# Editing a minibinder against a Streptomyces protein

The target is a response regulatory domain-containing protein from an unclassified Streptomyces.

Target sequence: MLERRPVMILLDAPTTEAEGLAGLVRAASLIAPVAVLRHEGRDAVAAFTAGAFDVFDRQIPAAELAWRIHANLRRCPPLPVPLTPAGGTASQRLLFDVITRAQAPVCCHHLRLLLGTPFLPMTLRALKARIQRLLPVFADHGLTLIVDQQWGLATYRTRSAKGPGTGAS

Starting binder: MEVEFDPDDPDSVVVRPLGPDGDELEATMSRAAFRRAYGDAAALAARAGVYAVVIEDPDGLYLVSPPFDLDGRRFRARERRLR

Here is the predicted structure of the unmutated complex.
């Protein structure tokens, strides 16, 4: 079975306030480039500031949407090939991939949004438990998980673990 | 692609080709069938606030969403189809 990732995500958050929308854009961006469907009366600035690649009016004709998606994809860098071995739950594999491929430390809040239900972010305790179970997987791939914690917010990143053969063998 | 749609399954997804000729063709599949075809990461992208995901396949781009109409429908990812 081939793992396929989305090449783009469309967000539609009609009741989400601007700061909540920014969190959703950042969380979804961990998987793929994000475009936002703009609802009447909202401006595009919050979405672009959070990192959205484009903002479409909700009423955009389907043919125009398709052409704009194609144009945006020509500008997106290709997604890296997943390094995750088979096994584990879907959320465990996704969590490993997101943290190891990120170009910046990944905020726990965004992981909680990504891994939660449609109505509720994952609890911080549940996220920490899932990350704890990933520690052997990071080690098996020669990685060390780095957790920076400040005022109850954690960010996650990895770096190569020092081991035999580094610079000496 | 044609799959049987279950209007009472809240995890069903609609798959639509993106392109000049694709607007008239759509398929509905269960989340399990979608996961088999497109992987767990794509299935997880249909969570809170996500309207749709775009999947690239060798024969083109596809828009995958919960069962609602992109052009005229509101955000109703949990709506059931009633007939």
């Amino acid at each position: 079975m081939l793992e396929r990732r989305p090449v783009m995500i469309l967000l539609d958050a009609p009741t989400t306030e601007a700061e909540g929308l920014a969190g959703l854009v950042r969380a979804a961006s961990l998987i793929a480039p994000v475009a936002v469907l703009r609802h009447e009366g909202r401006d595009a600035v919050a979405a672009f500031t959070a990192g959205a690649f484009d903002v479409f009016d909700r009423q955009i004709p389907a043919a125009e949407l398709a052409w704009r998606i194609h144009a945006n994809l020509r500008r997106c860098p290709p997604l890296p090939v997943p390094l995750t071995p088979a096994g584990g739950t879907a959320s465990q594999r996704l969590l490993f991939d997101v943290i190891t491929r990120a170009q910046a430390p990944v905020c726990c809040h965004h992981l909680r949004l990504l891994l939660g239900t449609p109505f509720l972010p994952m609890t911080l305790r549940a996220l920490k438990a899932r990350i704890q179970r990933l520690l052997p997987v990071f080690a098996d791939h020669g990685l060390t998980l780095i957790v920076d914690q400040q005022w109850g917010l954690a960010t996650y990143r990895t770096r190569s673990a020092k081991g035999p053969g580094t610079g000496a063998s | 692609m044609e799959v049987e749609f279950d209007p009472d399954d809240p995890d069903s997804v609609v798959v639509r080709p993106l392109g000049p000729d694709g607007d008239e063709l759509e398929a509905t599949m269960s989340r399990a069938a979608f996961r088999r075809a497109y992987g767990d990461a794509a299935a997880l992208a249909a969570r809170a606030g996500v309207y749709a995901v775009v999947i690239e396949d060798p024969d083109g781009l596809y828009l995958v969403s919960p069962p609602f109409d992109l052009d005229g429908r509101r955000f109703r990812a949990r709506e059931r189809r009633l007939r």

All structures and outcomes here are computed predictions about the interface, not measurements.

## The binder's second helix and third strand

Q: Binder Asp40 touches target Ala90 and forms a salt bridge with Arg93, Glu56 grazes target Arg4 and Val7, and Arg74 has no steady partner. How does Asp40Ala + Glu56Val + Arg74Lys affect the predicted favourability of binding?

A: It goes down sharply, and no reliable complex emerges. Losing the salt bridge may contribute. The starting binder remains the working design, the best so far and the parent of the next mutant.

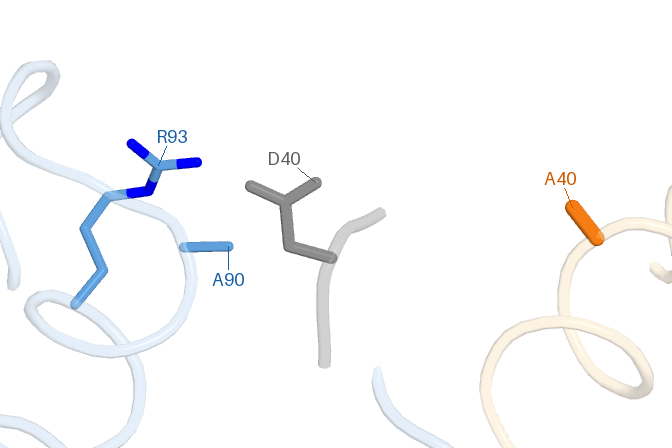
Asp40Ala near target Ala90 and Arg93, with the old side chain gray, the new one orange and target residues blue. Here and below, any dashes link polar atoms that lie close in one sampled model; the text counts only contacts that most of the models share.

Q: Binder Gly49, in a loop, brushes target Leu11. How is predicted binding affected by Gly49Arg?

A: Negatively. The binder's placement becomes uncertain, perhaps because this loop needs glycine's small size or flexibility. The edit is dropped.

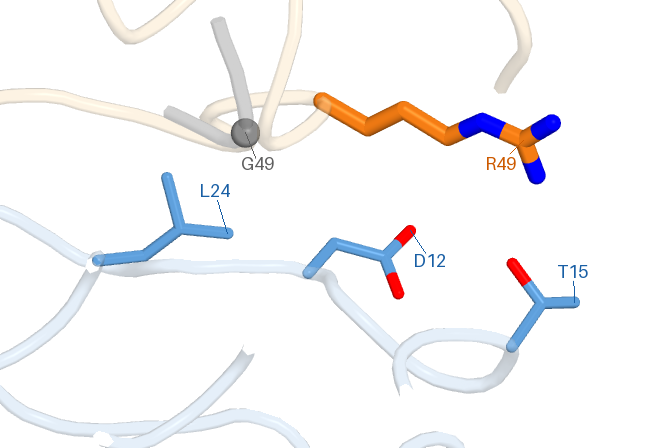
Gly49Arg with target Asp12, Thr15 and Leu24.

Q: Binder Tyr51, in the third strand, rests on target Asp12, and Leu61, in the fourth, on target His70 and Leu73. Is Tyr51Ile + Leu61Tyr predicted to bind more strongly or weakly than the working design?

A: More weakly, with no dependable docking. Either change of shape could spoil the fit, and neither is kept.

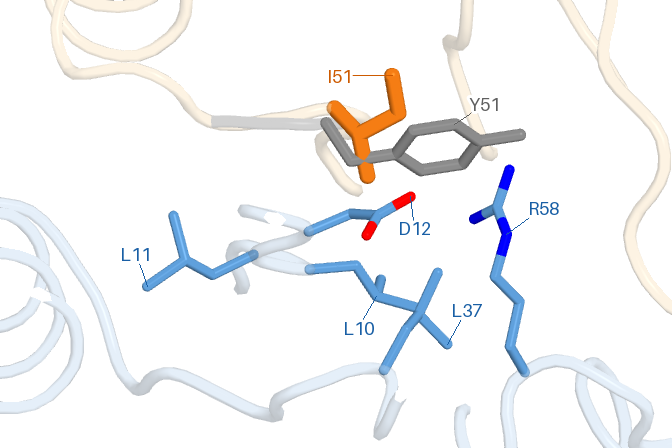
Tyr51Ile with target Leu10, Leu11 and Asp12.

Q: Binder Tyr38, in the first helix, grazes target Arg4, while Ala41 makes a backbone hydrogen bond to target Glu3. Is Tyr38Phe + Ala41Asp predicted to be better, worse or the same?

A: Much worse, so both edits go. No trustworthy arrangement appears. Repulsion between the new aspartate and target Glu3 is one possible cause.

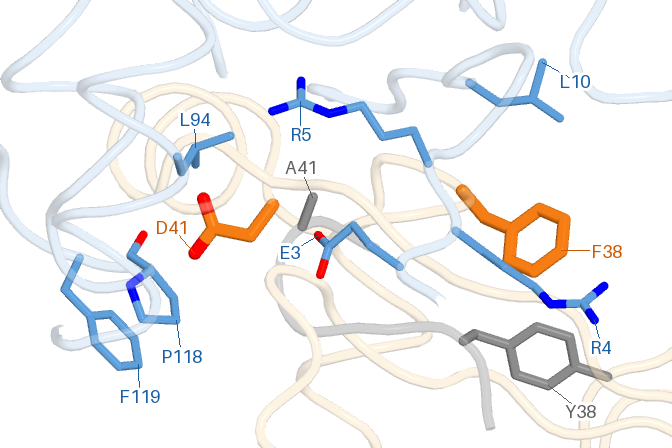
Tyr38Phe + Ala41Asp with target Glu3, Arg4 and Arg5.

Q: Binder Ala45 just reaches target Pro6 and Ile9, Ala52 pairs backbones with target Leu10, and Val53 touches target Pro6. Is Ala45Leu + Ala52Asn + Val53Ile predicted to bind worse?

A: No, better, and it becomes the working design. Leu45 reaches target Ile31. Asn52 keeps the pairing, packs against target Leu10 and adds a hydrogen bond to its backbone. Ile53 stays on target Pro6, though binder Ile55 slips off it. The added packing and bond probably help, but no edit earns sole credit.

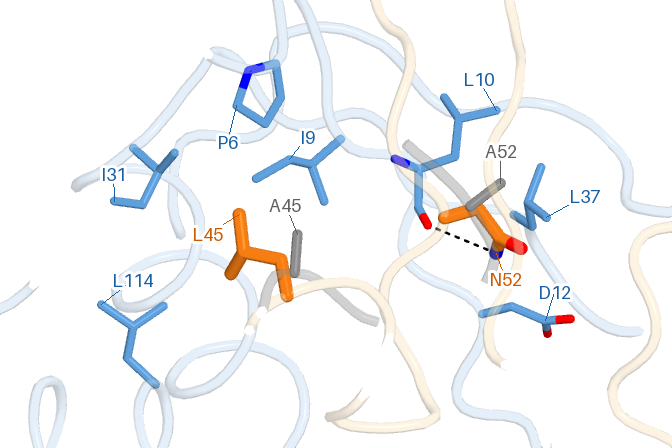
Ala45Leu + Ala52Asn with target Ile9, Leu10 and Ile31.

## Across the binder's strands

Q: Binder Glu56 now lies against target Val7, while Phe75 and Arg80, in the fifth strand, make no lasting contact. With Glu56Tyr + Phe75Tyr + Arg80Lys, is the binder expected to become less sticky?

A: Yes, far less, and the edits are discarded. The complex cannot be modelled reliably, possibly because Tyr56 crowds the paired strands.

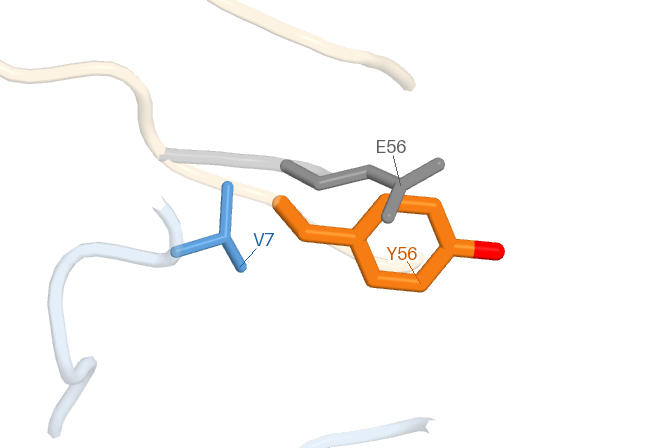
Glu56Tyr beside target Val7.

Q: Binder Leu18, in the first strand, touches target Ala66 and Ile69. Ala37 skims target Met1, Leu2 and Arg4, and Leu61 meets target His70 and Leu73. How does Leu18Phe + Ala37Pro + Leu61Lys affect the computed favourability of binding?

A: It falls steeply, leaving no clear binding mode, so nothing is kept. Proline may distort the binder's first helix, and lysine may bring unwelcome charge to a largely nonpolar patch.

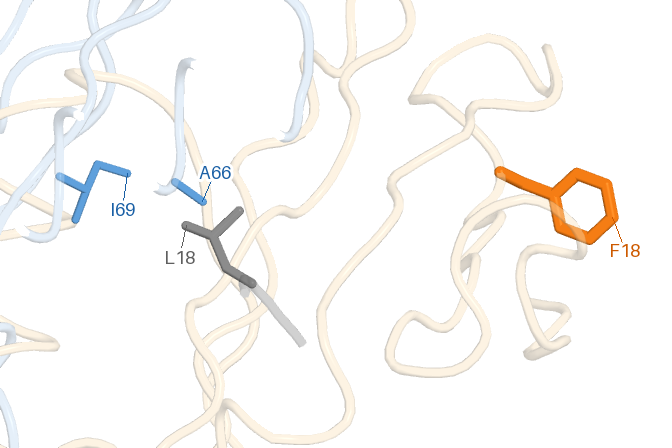
Leu18Phe with target Ala66 and Ile69.

Q: Binder Phe75 and Arg78, both in the fifth strand, lack steady target partners. How is predicted binding affected by Phe75Gln + Arg78Phe?

A: It isn't, really, so the working design stands. The binder shifts, Gln75 meets target Phe119, and binder Ala42 and Ile55 settle on target Pro6. Phe78 stays unengaged. New contacts need not bring a net gain.

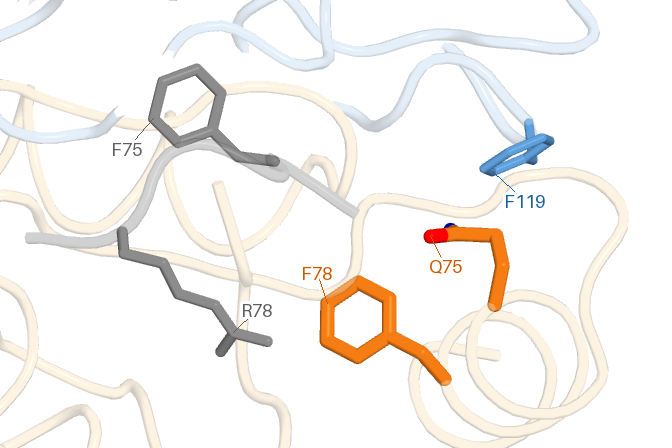
Phe75Gln + Arg78Phe with target Phe119.

Q: Binder Ile55, in the third strand, only brushes target Arg4, Pro6 and Val7. Is the Ile55Phe mutant a stronger or weaker predicted binder?

A: Stronger, and the edit is carried forward. The ring lies against target Arg4, Arg5 and Pro6, probably covering this loop better than isoleucine can. As the binder shifts, its Ala41 gains target Pro6, Leu45 gains target Ala28, and Arg47 hydrogen-bonds to the backbone of target Leu115. Binder Leu18 loses target Ala66.

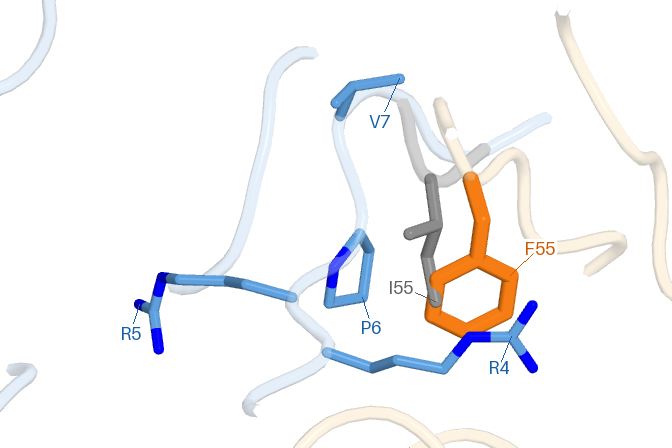
Ile55Phe with target Arg4, Arg5, Pro6 and Val7.

## The binder's helices and neighbouring contacts

Q: Binder Gly22, in a loop, has no regular contact, and Tyr38 grazes target Arg4. Is Gly22Asp + Tyr38Phe predicted to be better, worse or the same?

A: Much worse, and it is set aside. Asp22 finds no partner, Phe38 leans on target Arg4, and binder Leu82 replaces Arg83 against target Ala66. Binder Leu45 loses target Ala28. These modest changes do not explain so large a drop.

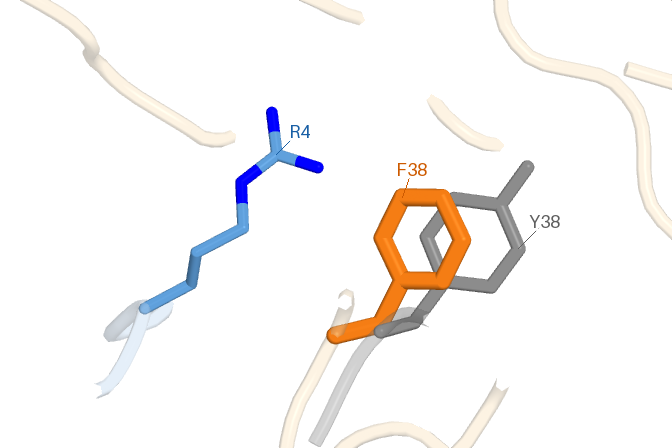
Tyr38Phe beside target Arg4.

Q: Binder Leu45 touches target Ile9, Ala28 and Ile31. Tyr51 now nestles among target Ile9, Leu11, Leu24 and Ala28, hydrogen-bonding to Leu24's backbone. Is Leu45Pro + Tyr51Ile expected to bind worse?

A: Yes, far worse, with no convincing complex, and both edits are dropped. Proline likely disrupts the second helix, while isoleucine lacks tyrosine's reach and hydroxyl.

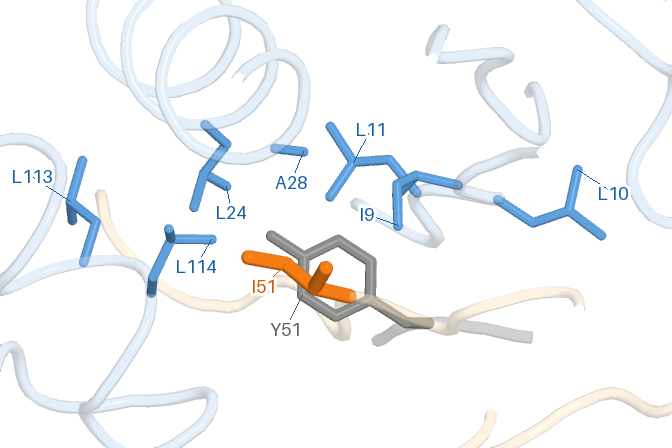
Tyr51Ile with target Ile9, Leu11, Leu24 and Ala28.

Q: Binder Leu61 sits against Ile69 and His70 on a target helix. With Leu61Asn, is the binder predicted to become less sticky?

A: Yes, much less, so leucine stays. The mutant has no reliable placement. This lone edit suggests that the site wants a nonpolar side chain of leucine's shape, consistent with the earlier losses involving tyrosine and lysine.

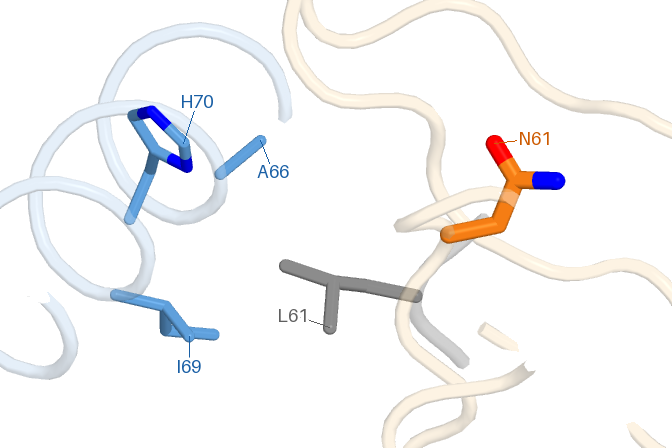
Leu61Asn with target Ala66, Ile69 and His70.

Q: Binder Val50, in a loop, touches target Leu11 and Ala13 and pairs backbones with Asp12. Leu61 meets target Ile69 and His70, and Leu82 skims the same target helix. How does Val50Asp + Leu61Pro + Leu82Val affect the predicted favourability of binding?

A: It goes down greatly, and none of the edits is kept. Asp50 retains the backbone bond but packs against target Asp12 instead. Pro61 meets target His70 and Leu73, while Val82 touches target Ala66 and Ile69 and hydrogen-bonds through its backbone to His70. The binder shifts, and its Asp40 leaves target Arg93 to sit near the negative Asp97. Lost nonpolar packing and charge repulsion may both matter.

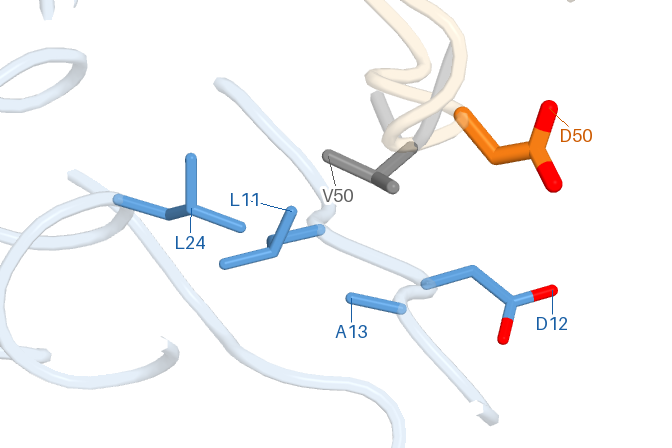
Val50Asp with target Leu11, Asp12, Ala13 and Leu24.

Q: Binder Ile53 rests on target Pro6, and Glu79, in the fifth strand, forms a salt bridge with target Arg4. How is predicted binding affected by Ile53Val + Glu79Gln?

A: Positively, and this becomes the working design. Val53 keeps its contact, while Gln79 gives up the bridge. Binder Arg47 gains a hydrogen bond to target Gly116's backbone and Leu63 reaches target Leu10, although Ala41 loses target Pro6 and Leu61 loses target His70. The binder may seat better overall, but the edits' effects cannot be separated.

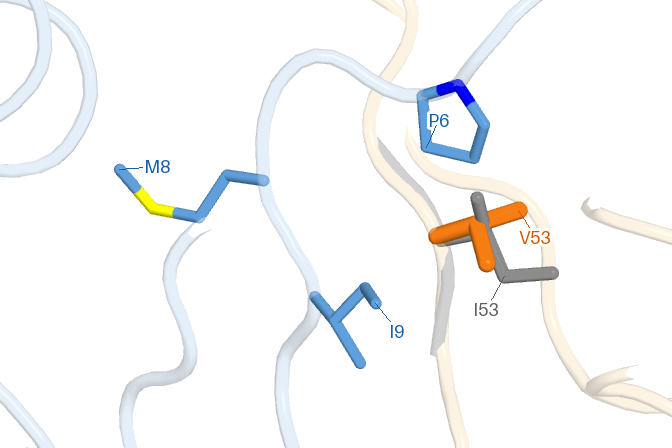
Ile53Val with target Pro6, Met8 and Ile9.

Q: Binder Tyr38 grazes target Arg4. Asp40 touches target Ala90 and bridges to Arg93, despite lying near the like-charged target Glu3. Is Tyr38Phe + Asp40Leu predicted to bind more strongly or weakly?

A: Far more weakly, so it is discarded. In a shifted complex, Phe38 meets target Arg4 and Leu40 meets target Ile31 and Leu94. The salt bridge disappears, as does binder Ala37's hydrogen bond to target Arg4, and binder Leu44 and Leu45 lose some packing. The missing bridge is a plausible cause, but every mutant containing Phe38 also fares badly.

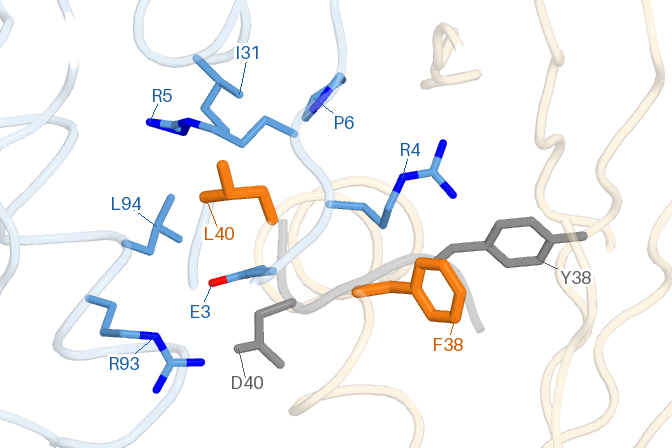
Tyr38Phe + Asp40Leu with target Arg4, Ile31, Arg93 and Leu94.

Q: Binder Val50 contacts target Leu11, Ala13 and Leu24 and pairs backbones with Asp12. With Val50Gly, is the binder expected to become less sticky?

A: Yes, much less, and valine stays. The backbone bond survives, but the side-chain packing vanishes. Binder Leu45 also loses target Ala28, and Arg47 loses target Gly116. Together with the aspartate mutant, this suggests that the patch needs nonpolar bulk.

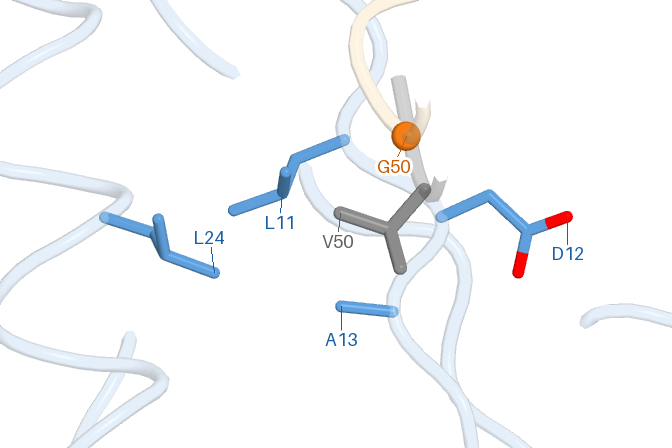
Val50Gly with target Leu11, Asp12, Ala13 and Leu24.

## The whole interface

The best design carries Ala45Leu + Ala52Asn + Ile55Phe + Glu79Gln, with position 53 back to valine. It is predicted to bind far better than the start, through a confidently modelled interface.

Final binder: MEVEFDPDDPDSVVVRPLGPDGDELEATMSRAAFRRAYGDAAALLARAGVYNVVFEDPDGLYLVSPPFDLDGRRFRARQRRLR

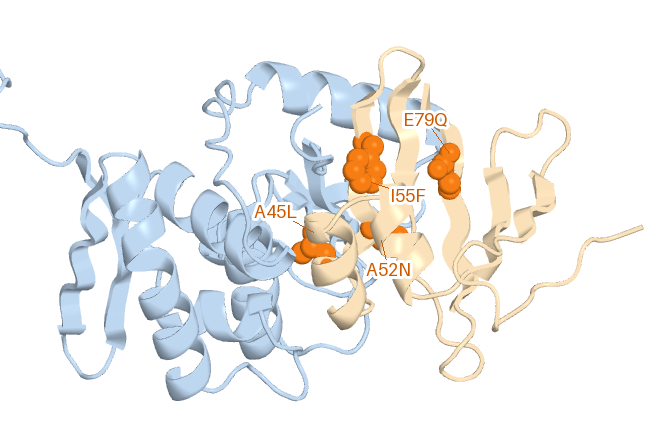
The final complex, with the target pale blue, the binder pale orange and side chains that differ from the start as orange spheres.

The predictions favour a binder strand whose Asn52 and Val54 pair backbones with target Leu10, Val7 and Met8, with an aromatic Phe55 covering target Arg4 to Pro6. They favour nonpolar bulk at binder positions 45, 50 and 51, facing the patch around target Ile9, Leu11, Leu24 and Ala28, and leucine at 61 against target Ile69. Along the binder's second helix, they favour an acidic residue at 40 opposite target Arg93, with Leu44 on target leucines and Arg47 bonding to target backbone.

The evidence is cleanest at binder positions 49, 50, 55 and 61, each edited alone. The predictions argue against arginine at 49, stripping the side chain from 50, and a polar residue at 61. Combined edits also warn, less directly, against prolines in the contacting helices and strands, and against replacing binder Tyr38, Asp40 or Tyr51.